# Shaping a Minibinder to the Helices of Transportin-1

How can a small protein cover a surface where oily side chains lie among charged ones? Burying nonpolar groups is favorable, but a charge stripped of water generally needs a partner. This helical site on Transportin-1 from Pentapetalae presents both kinds of chemistry.

Target sequence: MPAALYNSMDKYLQGLFVLANDPVAEVRKLVCAAFVQLTEVLPSSIEPHLRNVMEYMLQVNKDPDEEVALEACEFWSAYCDAQLPPDNLKELLPRLIPVLLSNMAYADDDESLLDAEVVFC

Starting minibinder, 63 residues: SIFELLIELYILIKNGDDDKEKIRKIIDEAERFLKEYPYPNPKQYETILKMIKYVYFPDEYNQ

Computed backbone of the complex, before any changes:
Amino acid sequence: MPAALYNSMDKYLQGLFVLANDPVAEVRKLVCAAFVQLTEVLPSSIEPHLRNVMEYMLQVNKDPDEEVALEACEFWSAYCDAQLPPDNLKELLPRLIPVLLSNMAYADDDESLLDAEVVFC
Amino acid sequence: SIFELLIELYILIKNGDDDKEKIRKIIDEAERFLKEYPYPNPKQYETILKMIKYVYFPDEYNQ
């Protein structure tokens, strides 16, 4: 990879990290979408910063804006498709799974599912 | 329900239980629920299962 392109990618990533805490939810959603696209198209750009990106995306999954949190979920799918290190993901799963489950509770839980849970138990 | 299956998977993972045969059986059951029950937003369930499959069965993920 040419040094000029590599330098431009690092500068781009730094800009994304600066905007990551923007008070406007639409900006945070676009930052997440950019990380998802980089992971899908150029995962080598993510690998040097992998730990920081993963910790960031976990925090975005906790974002109070539902659309931002849902966008972060697509990052984890892209992580797997890009075959980024599975051991780093395994270490995070105990923290990540409960966050993702809580994001779904209101969309998929209704009284009929709760009644089925009682019968199932 | 798929929530109970995913909670079961979470408990195994949290406790470090590496019983891959049990994990696969729960995954297969959860995927069957996704195909049979019309959940309004299945993508997050699918992503959770995808991550667990990738972490525990990485050789199978190469296609």

All structures and outcomes here are computed predictions, and none is a laboratory measurement. Each trial mutates the binder and is compared with the current lead, the best design so far.

## 1. Y39K, N41K, Q44L, Y45K

With Y39K, N41K, Q44L and Y45K, computed binding goes down sharply. On binder helix 3, L44 keeps the glutamine's packing partners, while K45 turns a hydrogen bond to target D108 into a salt bridge. Neither looks harmful, so these contacts do not explain the drop. Crowding lysines into the loop and helix start may strain the binder. The starting design remains the current lead.

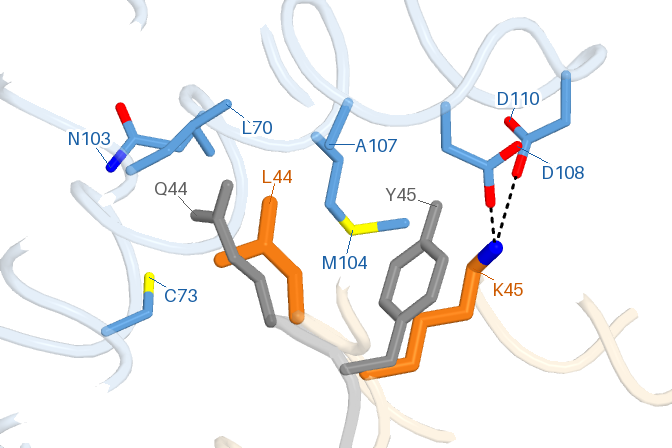
Q44L and Y45K near target L70, M104 and D108, with old side chains gray, new ones orange and target residues blue. The close-ups each come from a single predicted structure, whose polar contacts are dashed; some don't hold up in repeat predictions, and the text doesn't count them.

## 2. F3Y, Q44H, I48L, Y54T

The set F3Y, Q44H, I48L and Y54T is expected to hurt. Binder Y54, on helix 3, lies against target Y79, C80, Q83 and P86 and hydrogen-bonds to the backbone of Q83 and L84. Threonine reaches only C80. Binder position 48 also loses target L101 while gaining I97 and M104, so the cost cannot be assigned to one mutation.

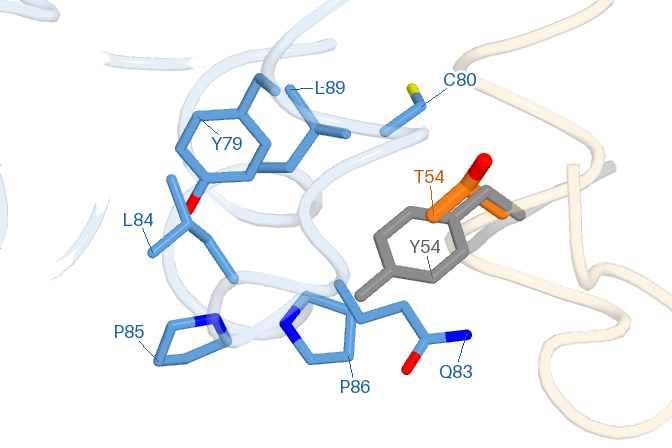
Y54T beside target Y79, C80, Q83 and P86.

## 3. E4Q, L6Q, I13T, P40N

After E4Q, L6Q, I13T and P40N, predicted binding is weaker. On helix 1, binder I13 rests on target L93 and P94, whereas threonine only grazes I97. Binder Q6 still meets target L101, but brings an amide to a hydrocarbon surface. Polar side chains probably suit this stretch poorly.

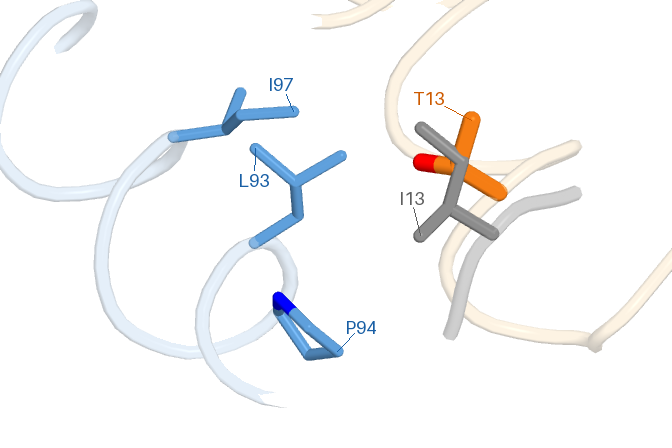
I13T with target L93, P94 and I97.

## 4. K43E, K50R, M51Q, I52V

Together, K43E, K50R, M51Q and I52V leave predicted affinity about the same. Within helix 3, R50 preserves the salt bridge to target D81. Binder Q51 gives up target C80, L93 and L96 but hydrogen-bonds to the backbone of W76. Binder E43 replaces a salt bridge to target E74 with a like-charge encounter, which is either cheap or offset elsewhere. The mutations are not kept.

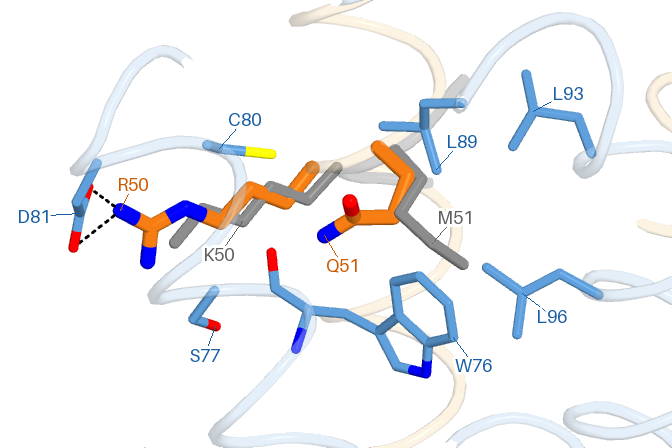
M51Q and K50R among target W76, S77, D81 and L89.

## 5. D18H, Y37W, N41L, Y54S

For D18H, Y37W, N41L and Y54S, the predicted effect is roughly neutral. Binder loop position 18 loses its salt bridge to target K90, and binder S54 retains only target C80. Meanwhile the binder shifts, and its position 37 moves from target L113 to F120. New packing may compensate, which suggests that binder Y54 is replaceable in some settings. The current lead stands.

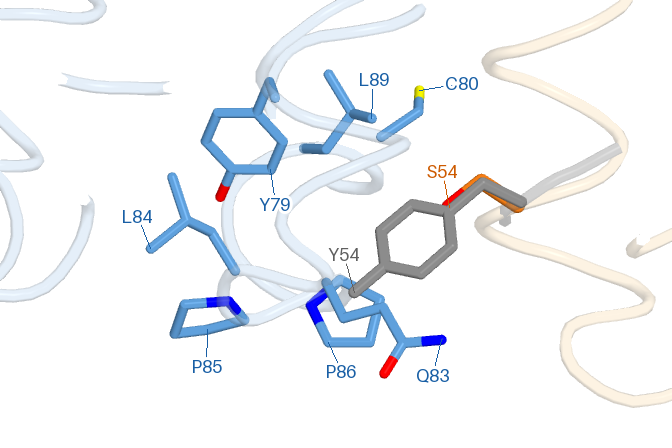
Y54S near target Y79, C80, Q83 and P86.

## 6. Q44R

With Q44R alone, predicted affinity increases. The glutamine, early in helix 3, sits against target L70, C73 and M104. Arginine instead lies along target L70, L100 and N103 and forms a salt bridge with E66. Its long nonpolar stem and charged tip appear to match a greasy patch ending in an acid. This design becomes the current lead.

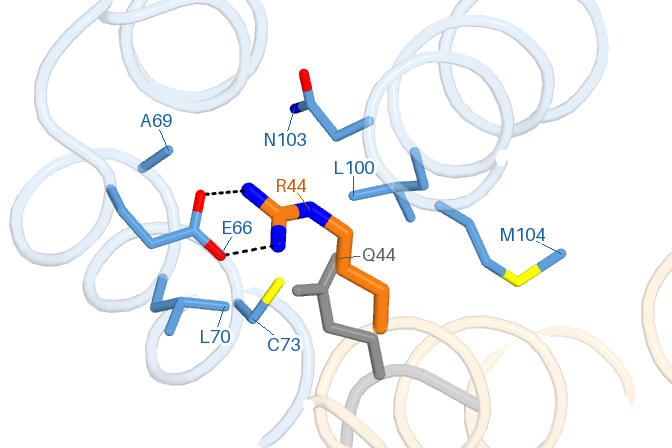
Q44R amid target E66, L70, L100 and N103.

## 7. E4H, Y45I, I48Y, N62Q

Introducing E4H, Y45I, I48Y and N62Q makes computed binding go down. Binder I45 still meets target M104, and binder positions 4 and 62 make little or no contact. The clearest change is on helix 3, where Y48 leaves target L100 and L101 for I97. An aromatic ring may be too bulky here.

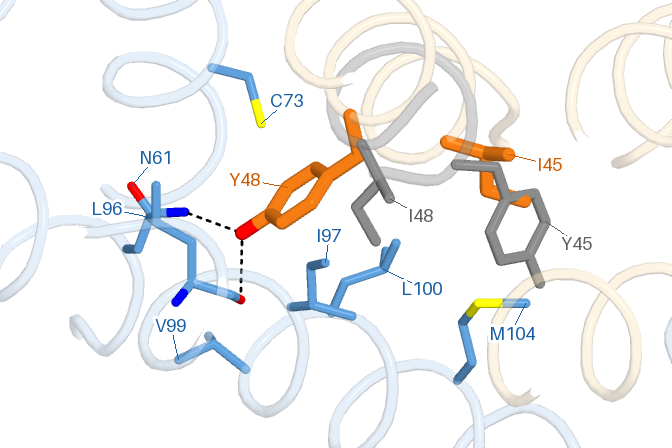
I48Y and Y45I with target I97, L100 and M104.

## 8. R44Y

The predicted effect of R44Y is negative. Tyrosine keeps target L70, L100 and N103 and adds C73 and M104, yet forfeits the salt bridge to E66. Because this mutation comes alone, it is good evidence that the charge pair is worth more than broader packing. R44 stays.

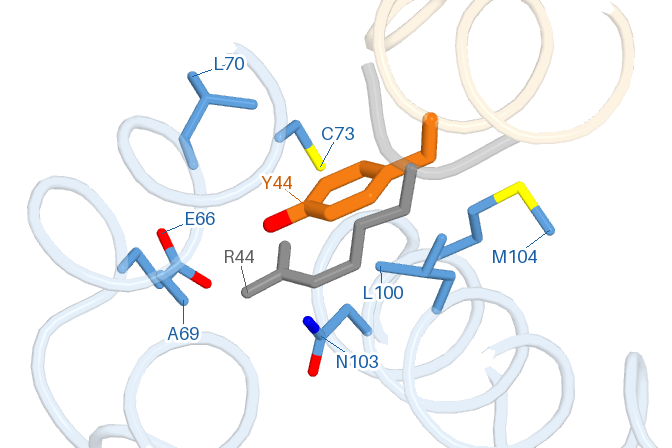
R44Y near target E66, L70, C73 and M104.

## 9. Y39W, K50D, M51F, Y61V

With Y39W, K50D, M51F and Y61V, predicted binding is far weaker. The complex cannot be modelled reliably, so only the old contacts offer clues. Binder K50 and Y61 both engage target D81, which an aspartate at 50 would probably repel. Binder M51 nestles among target W76, L89, L93 and L96, where a rigid ring might not fit.

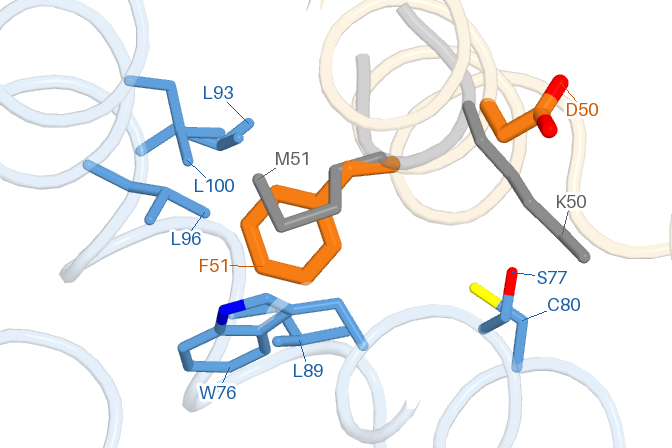
M51F and K50D with target W76, S77, L89 and L93.

## 10. F3A, I13V, I48V, Y61F

On making F3A, I13V, I48V and Y61F, computed binding goes up. Binder F3, on helix 1, covers target L101, M104, A105 and D109, while alanine hardly reaches the surface. Both valines pick up target I97, and loop residue F61 keeps target C80 without the hydrogen bond to D81.

Binder R44 now also hydrogen-bonds to the backbone of target V99 and L100. Smaller side chains may let the helices settle better, though no mutation is isolated. All four pass into the current lead.

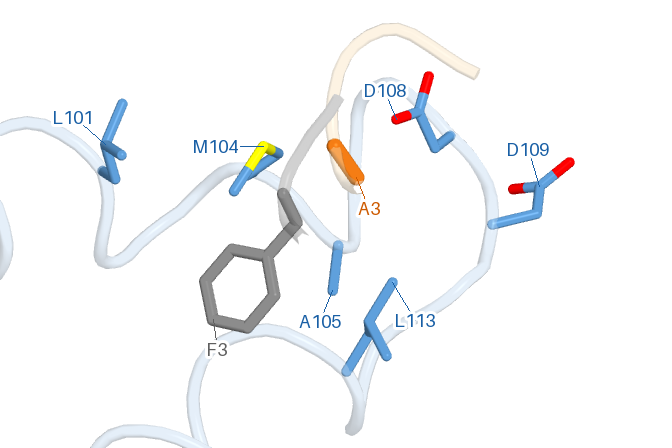
F3A beside target L101, M104, A105 and D109.

## 11. I52V

I52V leaves computed binding essentially level. This helix 3 isoleucine leans on target I97, and the shorter valine just brushes L93 and I97. The extra carbon seems to contribute little, and the current lead keeps I52.

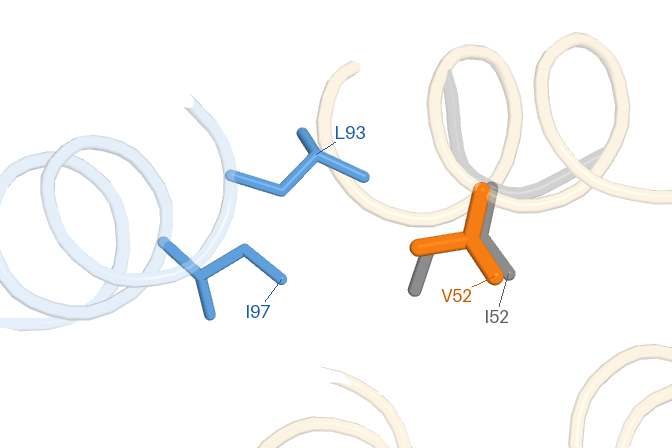
I52V near target L93 and I97.

## 12. I2L, K14G, T47S, N62Q

Combining I2L, K14G, T47S and N62Q is expected to hurt badly. Without threonine's methyl group, binder position 47 keeps target C73 but loses W76. The hydrogen bonds from binder N62 to target Q83, and from binder R44 to the target backbone, also disappear. Glycine may additionally loosen helix 1.

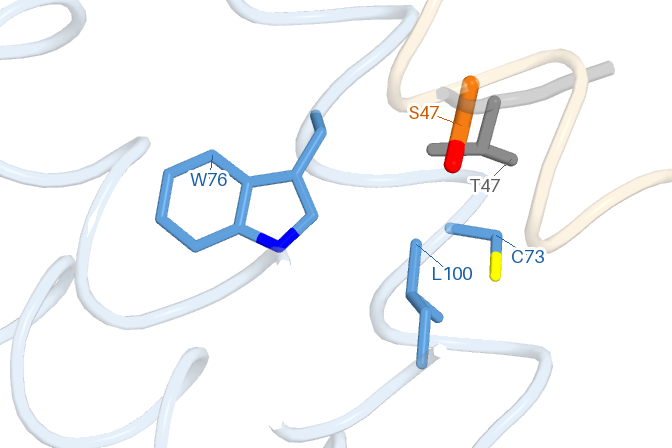
T47S with target C73, W76 and L100.

## 13. I7L

Predicted affinity hardly moves with I7L. The isoleucine on helix 1 touches target L113 and L114, whereas leucine finds no lasting partner. That contact appears dispensable, but the mutation is not adopted.

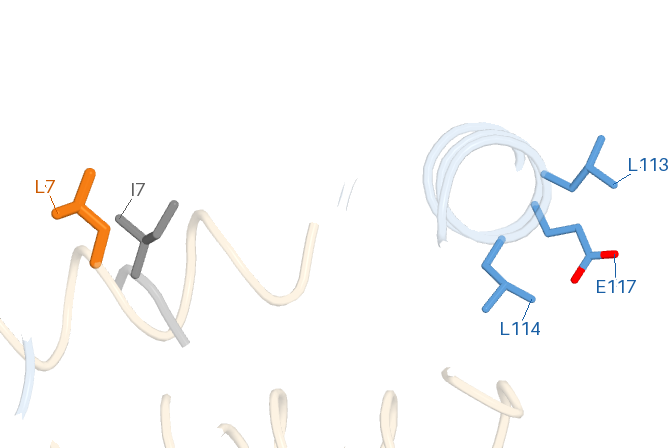
I7L near target L113, L114 and E117.

## 14. F33Y

F33Y is expected to make little difference. The position lies on helix 2, and neither ring engages the target steadily, which probably explains why the added hydroxyl is tolerated. F33 is retained.

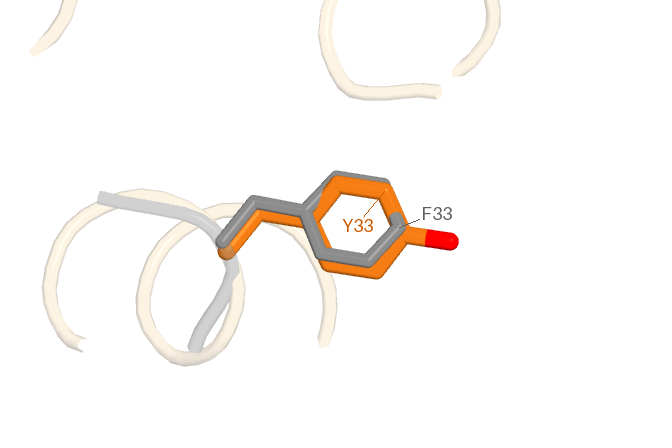
F33Y, with no target residue near enough to draw.

## 15. A3V, L6K, K43M, V55A

Under A3V, L6K, K43M and V55A, predicted affinity decreases steeply. Binder V55, late in helix 3, spans target L89, K90 and L93, but alanine reaches only K90. Binder K6 leaves target L101 for M104, and binder M43 cannot form the salt bridge to target E74. Lost nonpolar packing on both helices is a plausible cause.

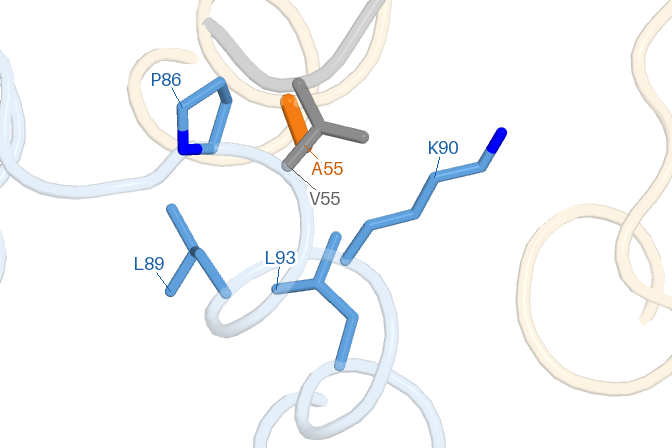
V55A beside target L89, K90 and L93.

## 16. A3R, K20A, K43I, V48I

A3R, K20A, K43I and V48I have a negative predicted effect. Binder R3 gains a hydrogen bond to the backbone of target L101, but binder I43 loses the salt bridge to target E74. Although position 48 keeps its partners, binder R44 loses its bonds to the target backbone. Restoring bulk at 3 and 48 may undo the fit reached in trial 10.

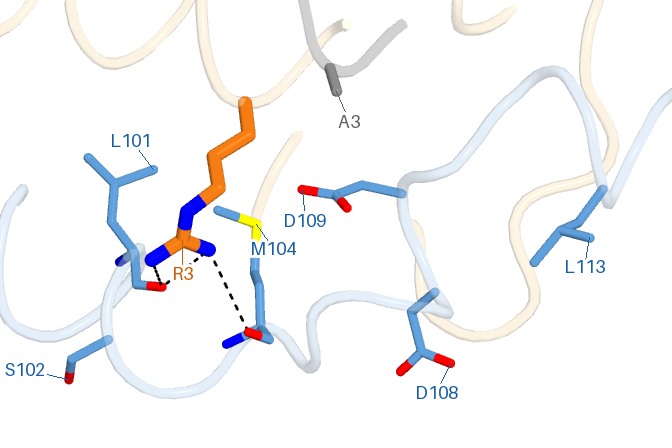
A3R near target L101, M104 and D109.

## 17. K14L, R44I, T47K, K50H

With K14L, R44I, T47K and K50H, computed binding goes down a long way. Binder I44 meets only target M104, abandoning E66 and the backbone bonds. Binder K47 takes over target E74 from binder K43 but leaves target C73 and W76. Binder H50 holds target D81 by a hydrogen bond instead of a salt bridge. The binder shifts, probably because several anchors of helix 3 change together.

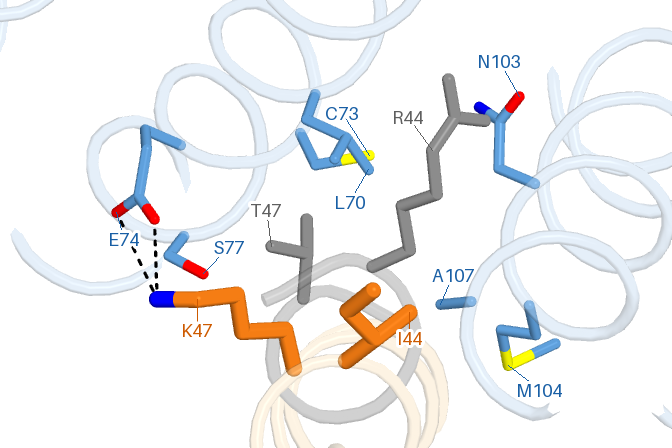
R44I and T47K among target L70, C73, E74 and M104.

## What this target wants from a binder

The best design comes from trial 10 and carries F3A, I13V, Q44R, I48V and Y61F. Its predicted binding is far stronger than that of the start, and its interface is modelled with confidence.

Final sequence: SIAELLIELYILVKNGDDDKEKIRKIIDEAERFLKEYPYPNPKRYETVLKMIKYVYFPDEFNQ

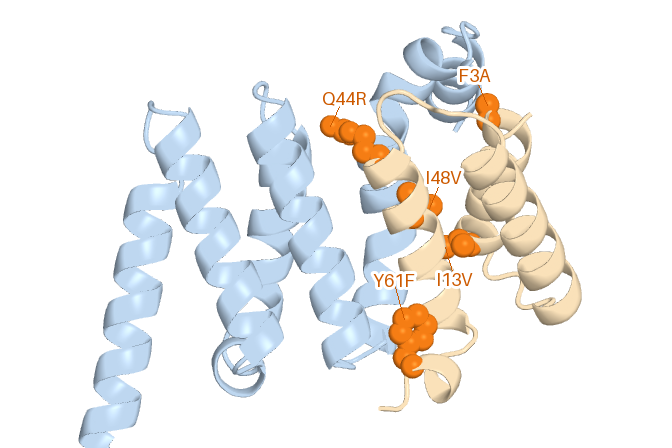
The final complex, with the target pale blue, the binder pale orange and the mutated side chains as orange spheres.

The predictions favor an interface carried by helix 3. The firmest preference is arginine at binder position 44, which pairs with target E66 while lying along L70 and L100. A positive side chain at 50, lysine or arginine, complements target D81. Binder K43 pairs with target E74, though its reversal is tolerated in one combination.

The other preferences come from grouped mutations and are less certain. Against the target's nonpolar stretch, including W76, L93, I97 and L101, the predictions favor modest or flexible side chains: binder T47, V48, M51 and V55, supported by L6 and V13 on helix 1 and a small residue at 3. Binder Y54 packs broadly but may be replaceable, and positions 7, 33 and 52 accept conservative changes.

Designs fare worse in prediction when they remove R44, put polar groups at 6 or 13, place rings at 48 or 51, shrink 47 or 55, set an acid at 50, or cluster lysines around the start of helix 3.